Client: The target is phosphoribosyl-AMP cyclohydrolase from Candidatus Altiarchaeales archaeon HGW-Altiarchaeales-1. The site is a helix with the neighbouring strands and N-terminus, and the binder is an antibody Fv.

Target sequence: MLKKRKIDNFDLYTVIAQDYKTNEILMVAYANDEAIIKTYETGKVYYFSTSRKQLWLKGETSGHFQYVKEIYIDCDGDVILYKIEQIGAACHTGNRSCFFRKIE

Starting Fv: VH: QVHLQQSGAELLRPGTSVKMSCKASGYTYFRLHIGWTKQRPGHGLEWIGDIDLEDGDTNYNEKFKGKATLTADKSSSTAYMQFSSLTSEDSAIYYCARVLKIGERGRYPLYWGQGTSVTVSS VL: DIILTQDELSNPVTSGESVSISCRSSKSLVDSGGTTYLNWFLQRPGQSPQLLIYLVSVRASGVSDRFSGSGSGTDFTLEISRVKAEDVGVYYCQQDYDYPYTFGGGTKLEIK

Computed backbone of the complex, before any changes:
């Protein structure tokens, strides 16, 4: 049902992480099958980093883990929505959400 | 943790039917798919079919269409498999498994039940 | 149907040795994006199958790093280092590329 897209020469799913209590959109990232399976097995969100070309456990270094509460897909299966409990800031900048910069 | 408890062993006569169960517990945030697998001594493993417990959607191995019927009770997190017109060829151990399905391809039976032994004797 | 062929091991394995188990597919298991759909299972005597490896090479949760999978297209290998008594059982490969999902015939591992 889910569809992959070619991103930086990888076939990946697009993932939106949303705060399960506030519905705030926290970040967008990518996942391969391994990342999704590890997320299922552990309840902690994994992504795939195209720049590092490897699996990425969100919060592994910072402690800012994302714990999965619900998973949805959009109507066409193009995007995965993770409703998550976000520990601390989702963004490496220290902001709760990566979507803090308004375009003029 | 996910746990799958299967119903007990069955001793049946040819031409009858059997309905076995697979109850899931410890489930959390993902849709529950249950897959069924047949194991006869000396014949290895055969995939029978999968069922989505949320909406009852099924996928069958064509070999088992008309023989196996997969159903589910969403409120009790229980999947059922019924075989009709039993023969000695149906004597096997039947496993259920919690299956993660992500995209068009890929099927990951991560957790397995203990198996239900079915013996069909004349 | 996709046929998976597994060779038998010719001899029981000495505890502590390494062993390789092969699986050959009648059809390529790689999709257009380069993802390959082959799983490995262990069934210990009297037990249910246990998923060991998915996506050719990814160990399932709780599986020892003594198990490693590799392969391409149609030829796949499961390697077991420092074989232990608990590794005794039958190893199955399975393709989840296309319907019907099929298993190899199994490879029995015995320790002498």
């Amino acid at each position: 049902m889910l569809k992959k897209r070619k991103i930086d020469n990888f076939d990946l799913y697009t993932v939106i992480a949303q705060d399960y209590k506030t519905n705030e959109i926290l970040m967008v990232a990518y996942a391969n099958d391994e990342a999704i399976i590890k997320t299922y097995e552990t309840g902690k969100v994994y992504y795939f980093s195209t720049s590092r070309k490897q699996l990425w456990l969100k919060g592994e270094t910072s402690g800012h883990f994302q714990y999965v509460k619900e998973i949805y897909i959009d109507c066409d299966g193009d995007v995965i929505l993770y409703k998550i409990e976000q520990i601390g800031a989702a963004c490496h900048t220290g902001n709760r959400s990566c979507f803090f910069r308004k375009i003029e | 943790q996910v746990h799958l408890q299967q119903s007990g062993a069955e001793l049946l006569r040819p031409g009858t039917s059997v309905k076995m169960s697979c109850k899931a517990s410890g489930y959390t945030y993902f849709r529950l798919h249950i897959g069924w697998t047949k194991q006869r001594p000396g014949h290895g493993l055969e995939w029978i079919g999968d069922i989505d417990l949320e909406d009852g959607d099924t996928n069958y191995n064509e070999k088992f269409k008309g023989k196996a019927t997969l159903t589910a009770d969403k409120s009790s997190s229980t999947a059922y498999m019924q075989f009709s017109s039993l023969t000695s060829e149906d004597s096997a151990i039947y496993y259920c498994a919690r299956v993660l399905k992500i995209g068009e391809r890929g099927r990951y039976p991560l957790y397995w039940g203990q198996g239900t032994s079915v013996t069909v004797s004349s | 149907d996709i046929i998976l062929t597994q060779d038998e091991l010719s001899n029981p394995v000495t505890s502590g040795e390494s062993v390789s188990i092969s699986c050959r597919s009648s059809k390529s298991l790689v999709d257009s994006g380069g993802t390959t759909y082959l799983n490995w299972f262990l069934q210990r005597p009297g037990q249910s199958p246990q998923l060991l490896i998915y996506l050719v090479s990814v160990r399932a949760s709780g599986v020892s790093d003594r198990f490693s999978g590799s392969g391409s297209g149609t030829d796949f290998t499961l390697e077991i280092s420092r074989v232990k008594a608990e590794d005794v059982g039958v190893y199955y490969c399975q393709q989840d590329y296309d319907y019907p999902y099929t298993f190899g015939g199994g490879t029995k591992l015995e320790i002498k």

How do they meet?

Consultant: Every structure and outcome here is a prediction, with no binding measurements behind it. HC and LC mark the binder's heavy and light chains, and numbering is sequential along each chain rather than by an antibody scheme.

Target I37 is surrounded by HC L100, I102 and Y108 from CDR-H3 and by the framework residue LC Y54. Target Y40 meets HC Y29 and F30 from CDR-H1, plus HC R98, L100 and L110. CDR-L2 lies along the target helix's charged residues, D33, E34, K38 and E41.

Client: What does HC L100F with LC D31S/Y54F do?

Consultant: It is predicted to weaken binding greatly. HC L100 touches target I37 and Y40, whereas phenylalanine keeps only Y40, perhaps because a rigid ring fits less well. LC F54 stays against target I37, LC S31 loses a faint touch on target K4, and LC L55 leaves target E34. No single substitution can be blamed.

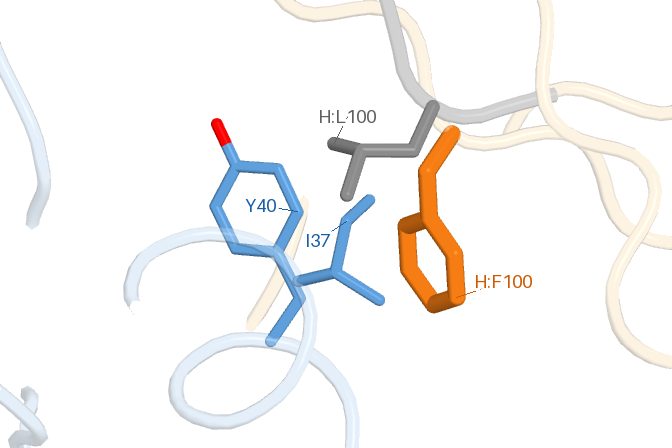
HC L100F beside target I37 and Y40, with the old side chain gray, the new one orange and target residues blue. In every panel, a dashed line is a polar contact in that particular model; the text goes by what most predictions agree on, which may be fewer bonds.

Client: And HC Y108G with LC Y54L?

Consultant: Predicted binding is sharply reduced. In the parent sequence, both tyrosines rest on target I37, and HC Y108 hydrogen-bonds to target D33. The variant cannot be placed reliably, so its contacts are unknown, but glycine removes a whole side chain and may loosen the loop.

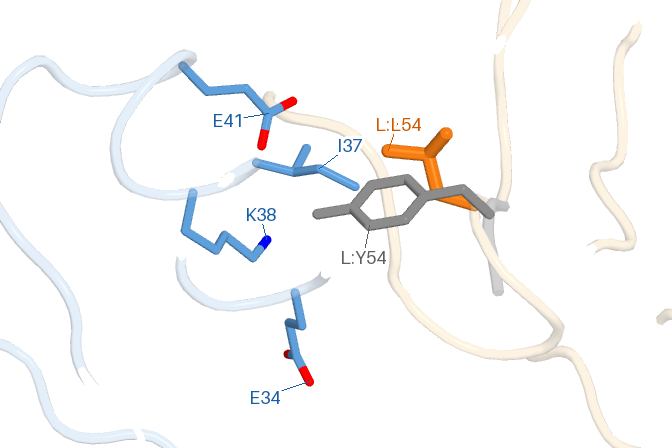
LC Y54L, overlaid on the parent pose, near target E34, I37, K38 and E41.

Client: What if LC Y54L comes with HC Y29F?

Consultant: Predicted binding is reduced. HC F29 keeps target G43 and V68 but trades Y40 for I71. LC L54 hardly reaches target I37, LC L55 loses target D33, and LC R59 loses its backbone hydrogen bond to target K38. Leucine may be too short to keep this region seated.

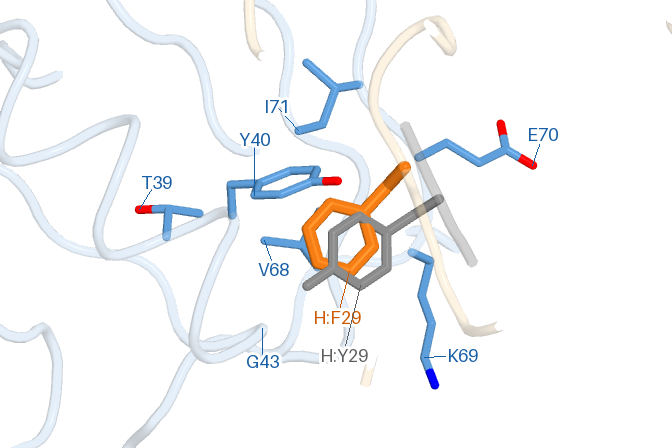
HC Y29F among target Y40, G43, V68 and I71.

Client: How about LC V58I/S61D?

Consultant: Predicted binding is essentially unchanged, so the parent sequence stays. LC I58 lies against target E34 as valine does. LC D61 keeps the hydrogen bond to target E41, which uses the binder's backbone and so need not depend on serine. LC T35 loses its hydrogen bond to target K4.

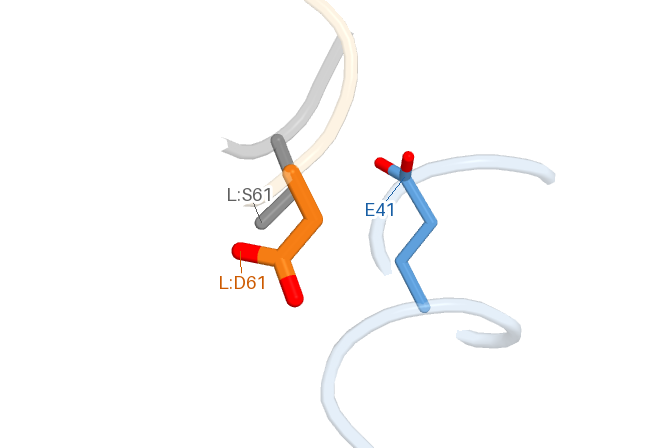
LC S61D beside target E41.

Client: What comes of HC I102T with LC Y54W?

Consultant: A large drop in predicted binding, with no trustworthy model of the complex. HC I102 sits on a hydrophobic patch of target Y13, I36 and I37, which probably suits a smaller, polar threonine poorly. Tryptophan at LC 54 could also crowd target I37.

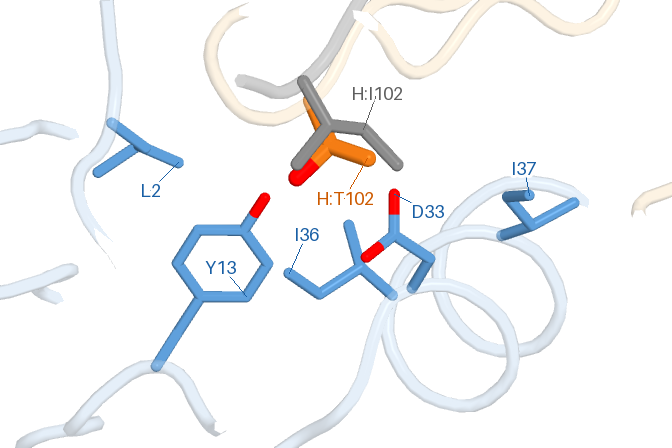
HC I102T, overlaid on the parent pose, near target Y13, I36 and I37.

Client: And HC Y111W with LC Y54R?

Consultant: This pair is predicted to weaken binding severely, and its placement is uncertain. HC Y111 only grazes target Y40 and E41 in the parent sequence. Extra bulk there, or a charge replacing the LC Y54 ring beside target I37, might be responsible.

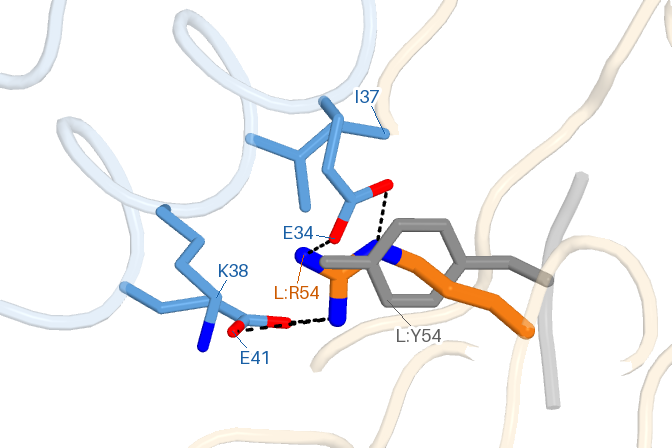
LC Y54R with target E34, I37, K38 and E41.

Client: Suppose LC Y54R is paired with HC R98L instead?

Consultant: Predicted binding is reduced relative to the parent sequence. LC R54 still touches target I37 and forms salt bridges with E34 and E41. However, HC L98 cannot keep arginine's hydrogen bond to target Y40, LC L55 leaves target D33 and E34, and LC T35 loses target K4. The new charge pairs apparently do not cover those losses.

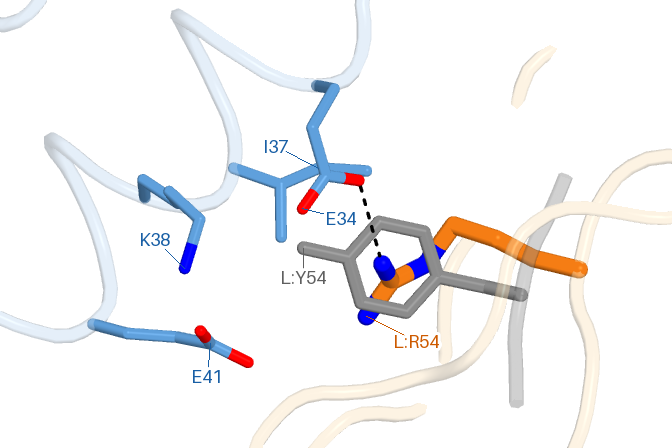
LC Y54R near target E34, I37, K38 and E41.

Client: What about LC T35V/S61I?

Consultant: It is predicted to strengthen binding and becomes the parent sequence. LC I61 keeps its backbone hydrogen bond and packing with target E41 and also reaches T42, while LC Y54 gains packing against target E41. LC V35 gives up the hydrogen bond to target K4, only brushing K4 and D33. Extra nonpolar contact at the helix end is a plausible reason, though neither substitution is isolated.

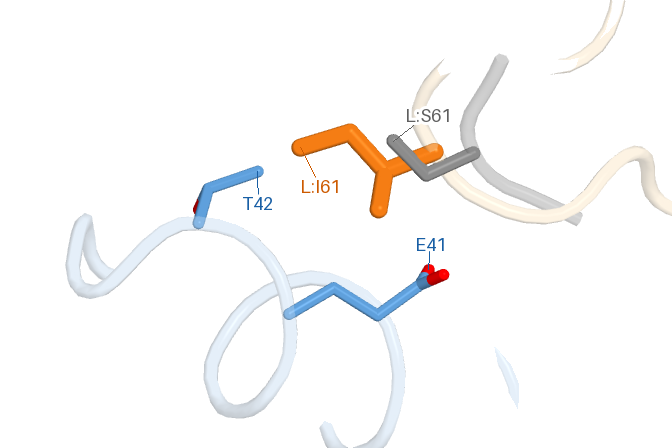
LC S61I beside target E41 and T42.

Client: How does HC F30N/R98L/L110Y fare?

Consultant: Predicted binding is reduced. HC F30 covers target I36, Y40 and I71, and asparagine exchanges that for a hydrogen bond to the I71 backbone. HC L98 loses the hydrogen bond to target Y40, and HC Y110 merely skims that ring, where leucine meets both it and target E41. All three loosen the hold on target Y40, which may be the cost.

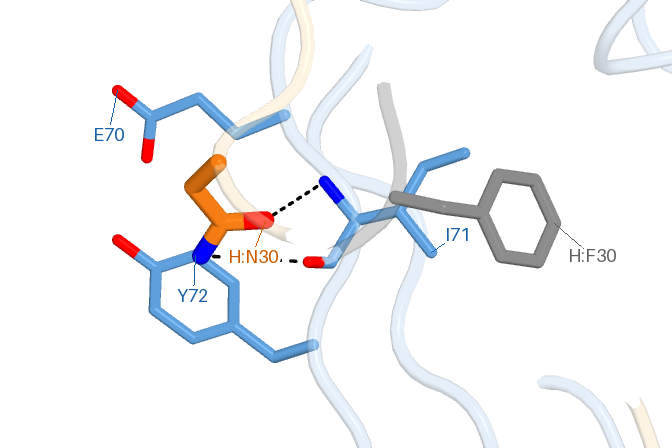
HC F30N near target E70, I71 and Y72, with the parent binder overlaid on the variant's pose.

Client: And HC I102V/Y108V?

Consultant: Predicted binding falls steeply, and no dependable pose emerges. Both original side chains touch target I37, with HC I102 also reaching target Y13 and I36. Valine is still hydrophobic, so the problem may be reach.

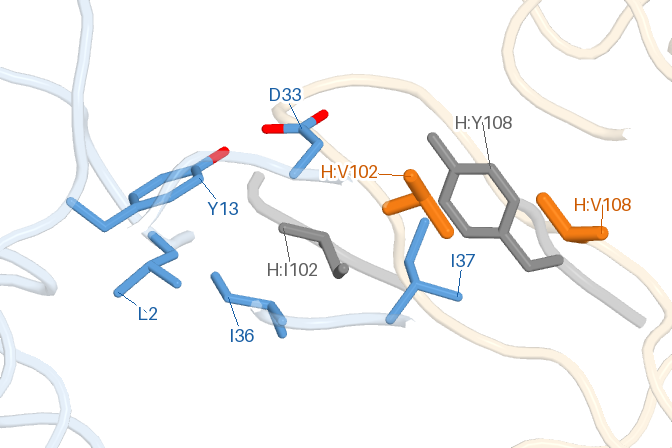
HC I102V/Y108V, overlaid on the parent pose, near target Y13, D33, I36 and I37.

Client: What happens with HC L100Q and LC Y54S?

Consultant: They are predicted to weaken binding greatly. HC L100 spans target I37 and Y40, while LC Y54 lies on target I37 and hydrogen-bonds to E41. The new contacts are unresolved, but two polar replacements would probably cover target I37 poorly.

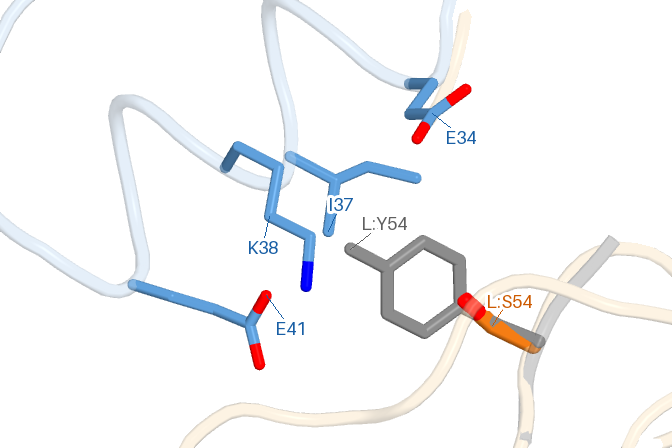
LC Y54S, overlaid on the parent pose, near target E34, I37, K38 and E41.

Client: And HC E104F with LC I61S?

Consultant: Predicted binding is reduced. Serine at LC 61 keeps the backbone hydrogen bond but loses target T42, and LC Y54 no longer presses against target E41, reversing the earlier gains. That supports a role for isoleucine, although HC F104 also has less contact with target M1 than glutamate does.

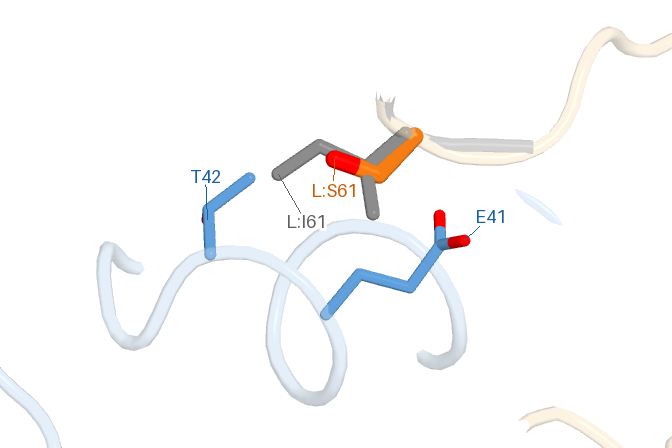
LC I61S beside target E41 and T42.

Client: What does HC Y27N/Y108R/Y111L do?

Consultant: It is predicted to weaken binding. HC N27 loses tyrosine's packing on target K69 and the hydrogen bond to its backbone. HC L111 loses target Y40, while HC R108 still meets target I37, presumably through its long aliphatic stem. Elsewhere, HC R98 loses its hydrogen bond to target Y40, and HC L110 leaves target E41.

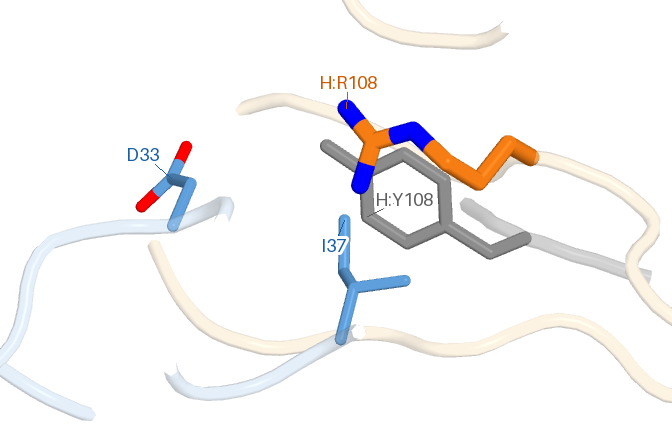
HC Y108R beside target D33 and I37.

Client: How about HC I102A with LC G33S?

Consultant: Predicted binding is greatly reduced, leaving no reliable structure. LC G33 scarcely touches target D11, whereas alanine removes most of the HC side chain covering target Y13, I36 and I37. That makes HC I102A the likelier cause, though replacing a glycine can also reshape a loop.

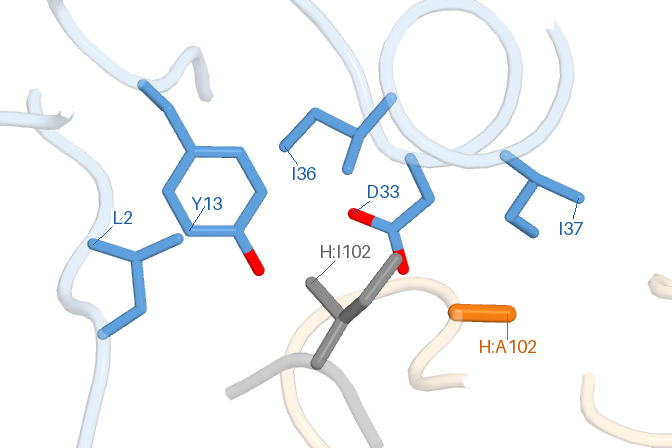
HC I102A, overlaid on the parent pose, near target Y13, I36 and I37.

Client: And HC Y108H with LC V35L?

Consultant: The variant is predicted to bind far more weakly, and its pose is uncertain. Histidine is smaller and more polar than tyrosine and may shield target I37 less well. LC V35 only brushes target K4 and D33, but a poor fit for leucine cannot be excluded.

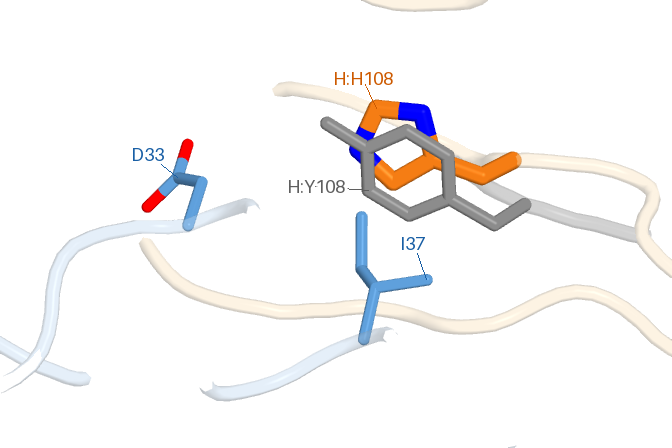
HC Y108H with target D33 and I37.

Client: What about HC Y29W/G103L?

Consultant: Predicted binding is improved, making this the parent sequence. HC W29 retains target Y40, G43, V68 and I71 and adds K69. HC G103 has only marginal contacts, whereas leucine settles on target Y13, D33, I36 and I37. HC I102 shifts from target Y13 and I36 to L2, and LC L55 gains target I37. Broader hydrophobic coverage from either substitution, or both, seems to outweigh losing the hydrogen bond between HC R98 and target Y40.

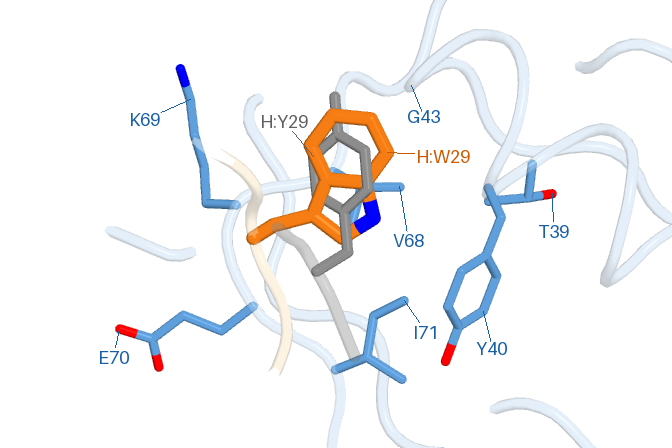
HC Y29W among target Y40, G43, V68, K69 and I71.

Client: And HC R98Q with LC A60M/D96N?

Consultant: These are predicted to strengthen binding and are carried forward. LC M60 lies against target E41, which alanine hardly reaches. HC 98 and LC 96 have no stable target contact before or after, so contacts do not explain any part they play. HC I102 gains target I80 and a backbone-to-backbone hydrogen bond with target L2, and the HC E104 backbone bonds to target Y13, while HC L110 loses target E41. The gain may partly reflect CDR-H3 settling differently.

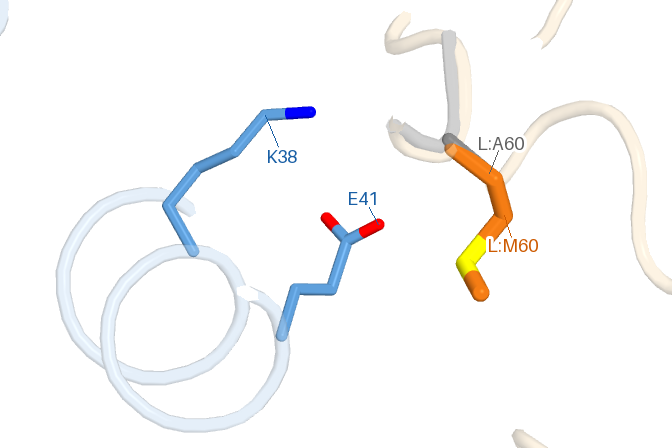
LC A60M beside target K38 and E41.

Client: Which design is best overall?

Consultant: That last variant, whose predicted binding is greatly improved over the start, with a confidently modelled interface. It carries HC Y29W/R98Q/G103L and LC T35V/A60M/S61I/D96N.

Final Fv: VH: QVHLQQSGAELLRPGTSVKMSCKASGYTWFRLHIGWTKQRPGHGLEWIGDIDLEDGDTNYNEKFKGKATLTADKSSSTAYMQFSSLTSEDSAIYYCAQVLKILERGRYPLYWGQGTSVTVSS VL: DIILTQDELSNPVTSGESVSISCRSSKSLVDSGGVTYLNWFLQRPGQSPQLLIYLVSVRMIGVSDRFSGSGSGTDFTLEISRVKAEDVGVYYCQQNYDYPYTFGGGTKLEIK

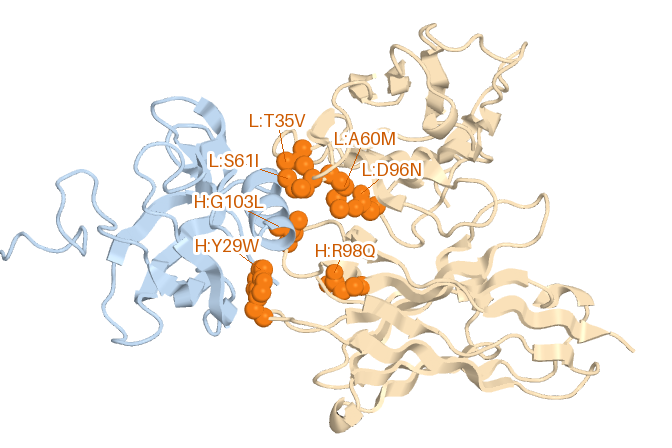
The final complex, with the target pale blue, the binder pale orange and side chains that differ from the start as orange spheres.

Client: So what does this target want from a binder?

Consultant: The predictions favor generous hydrophobic coverage of target I37 and Y40, though every variant combines substitutions, so preferences at single positions are inferences. Target I37 is enclosed by leucines at HC 100, HC 103 and LC 55 and tyrosines at HC 108 and LC 54. Target Y40 suits the aromatic HC W29 and F30, together with HC L100 and I102, the latter also reaching target L2, I73 and I80. At the helix end, the predictions favor larger nonpolar side chains, LC M60 and I61, over target E41 and T42, with the CDR-L2 backbone hydrogen bonds to target K38 and E41 intact.

They disfavor shrinking HC I102 or replacing HC L100, HC Y108 or LC Y54, since every variant that does so has weaker predicted binding, even with similar side chains. They also argue against giving up established packing to gain a salt bridge or hydrogen bond.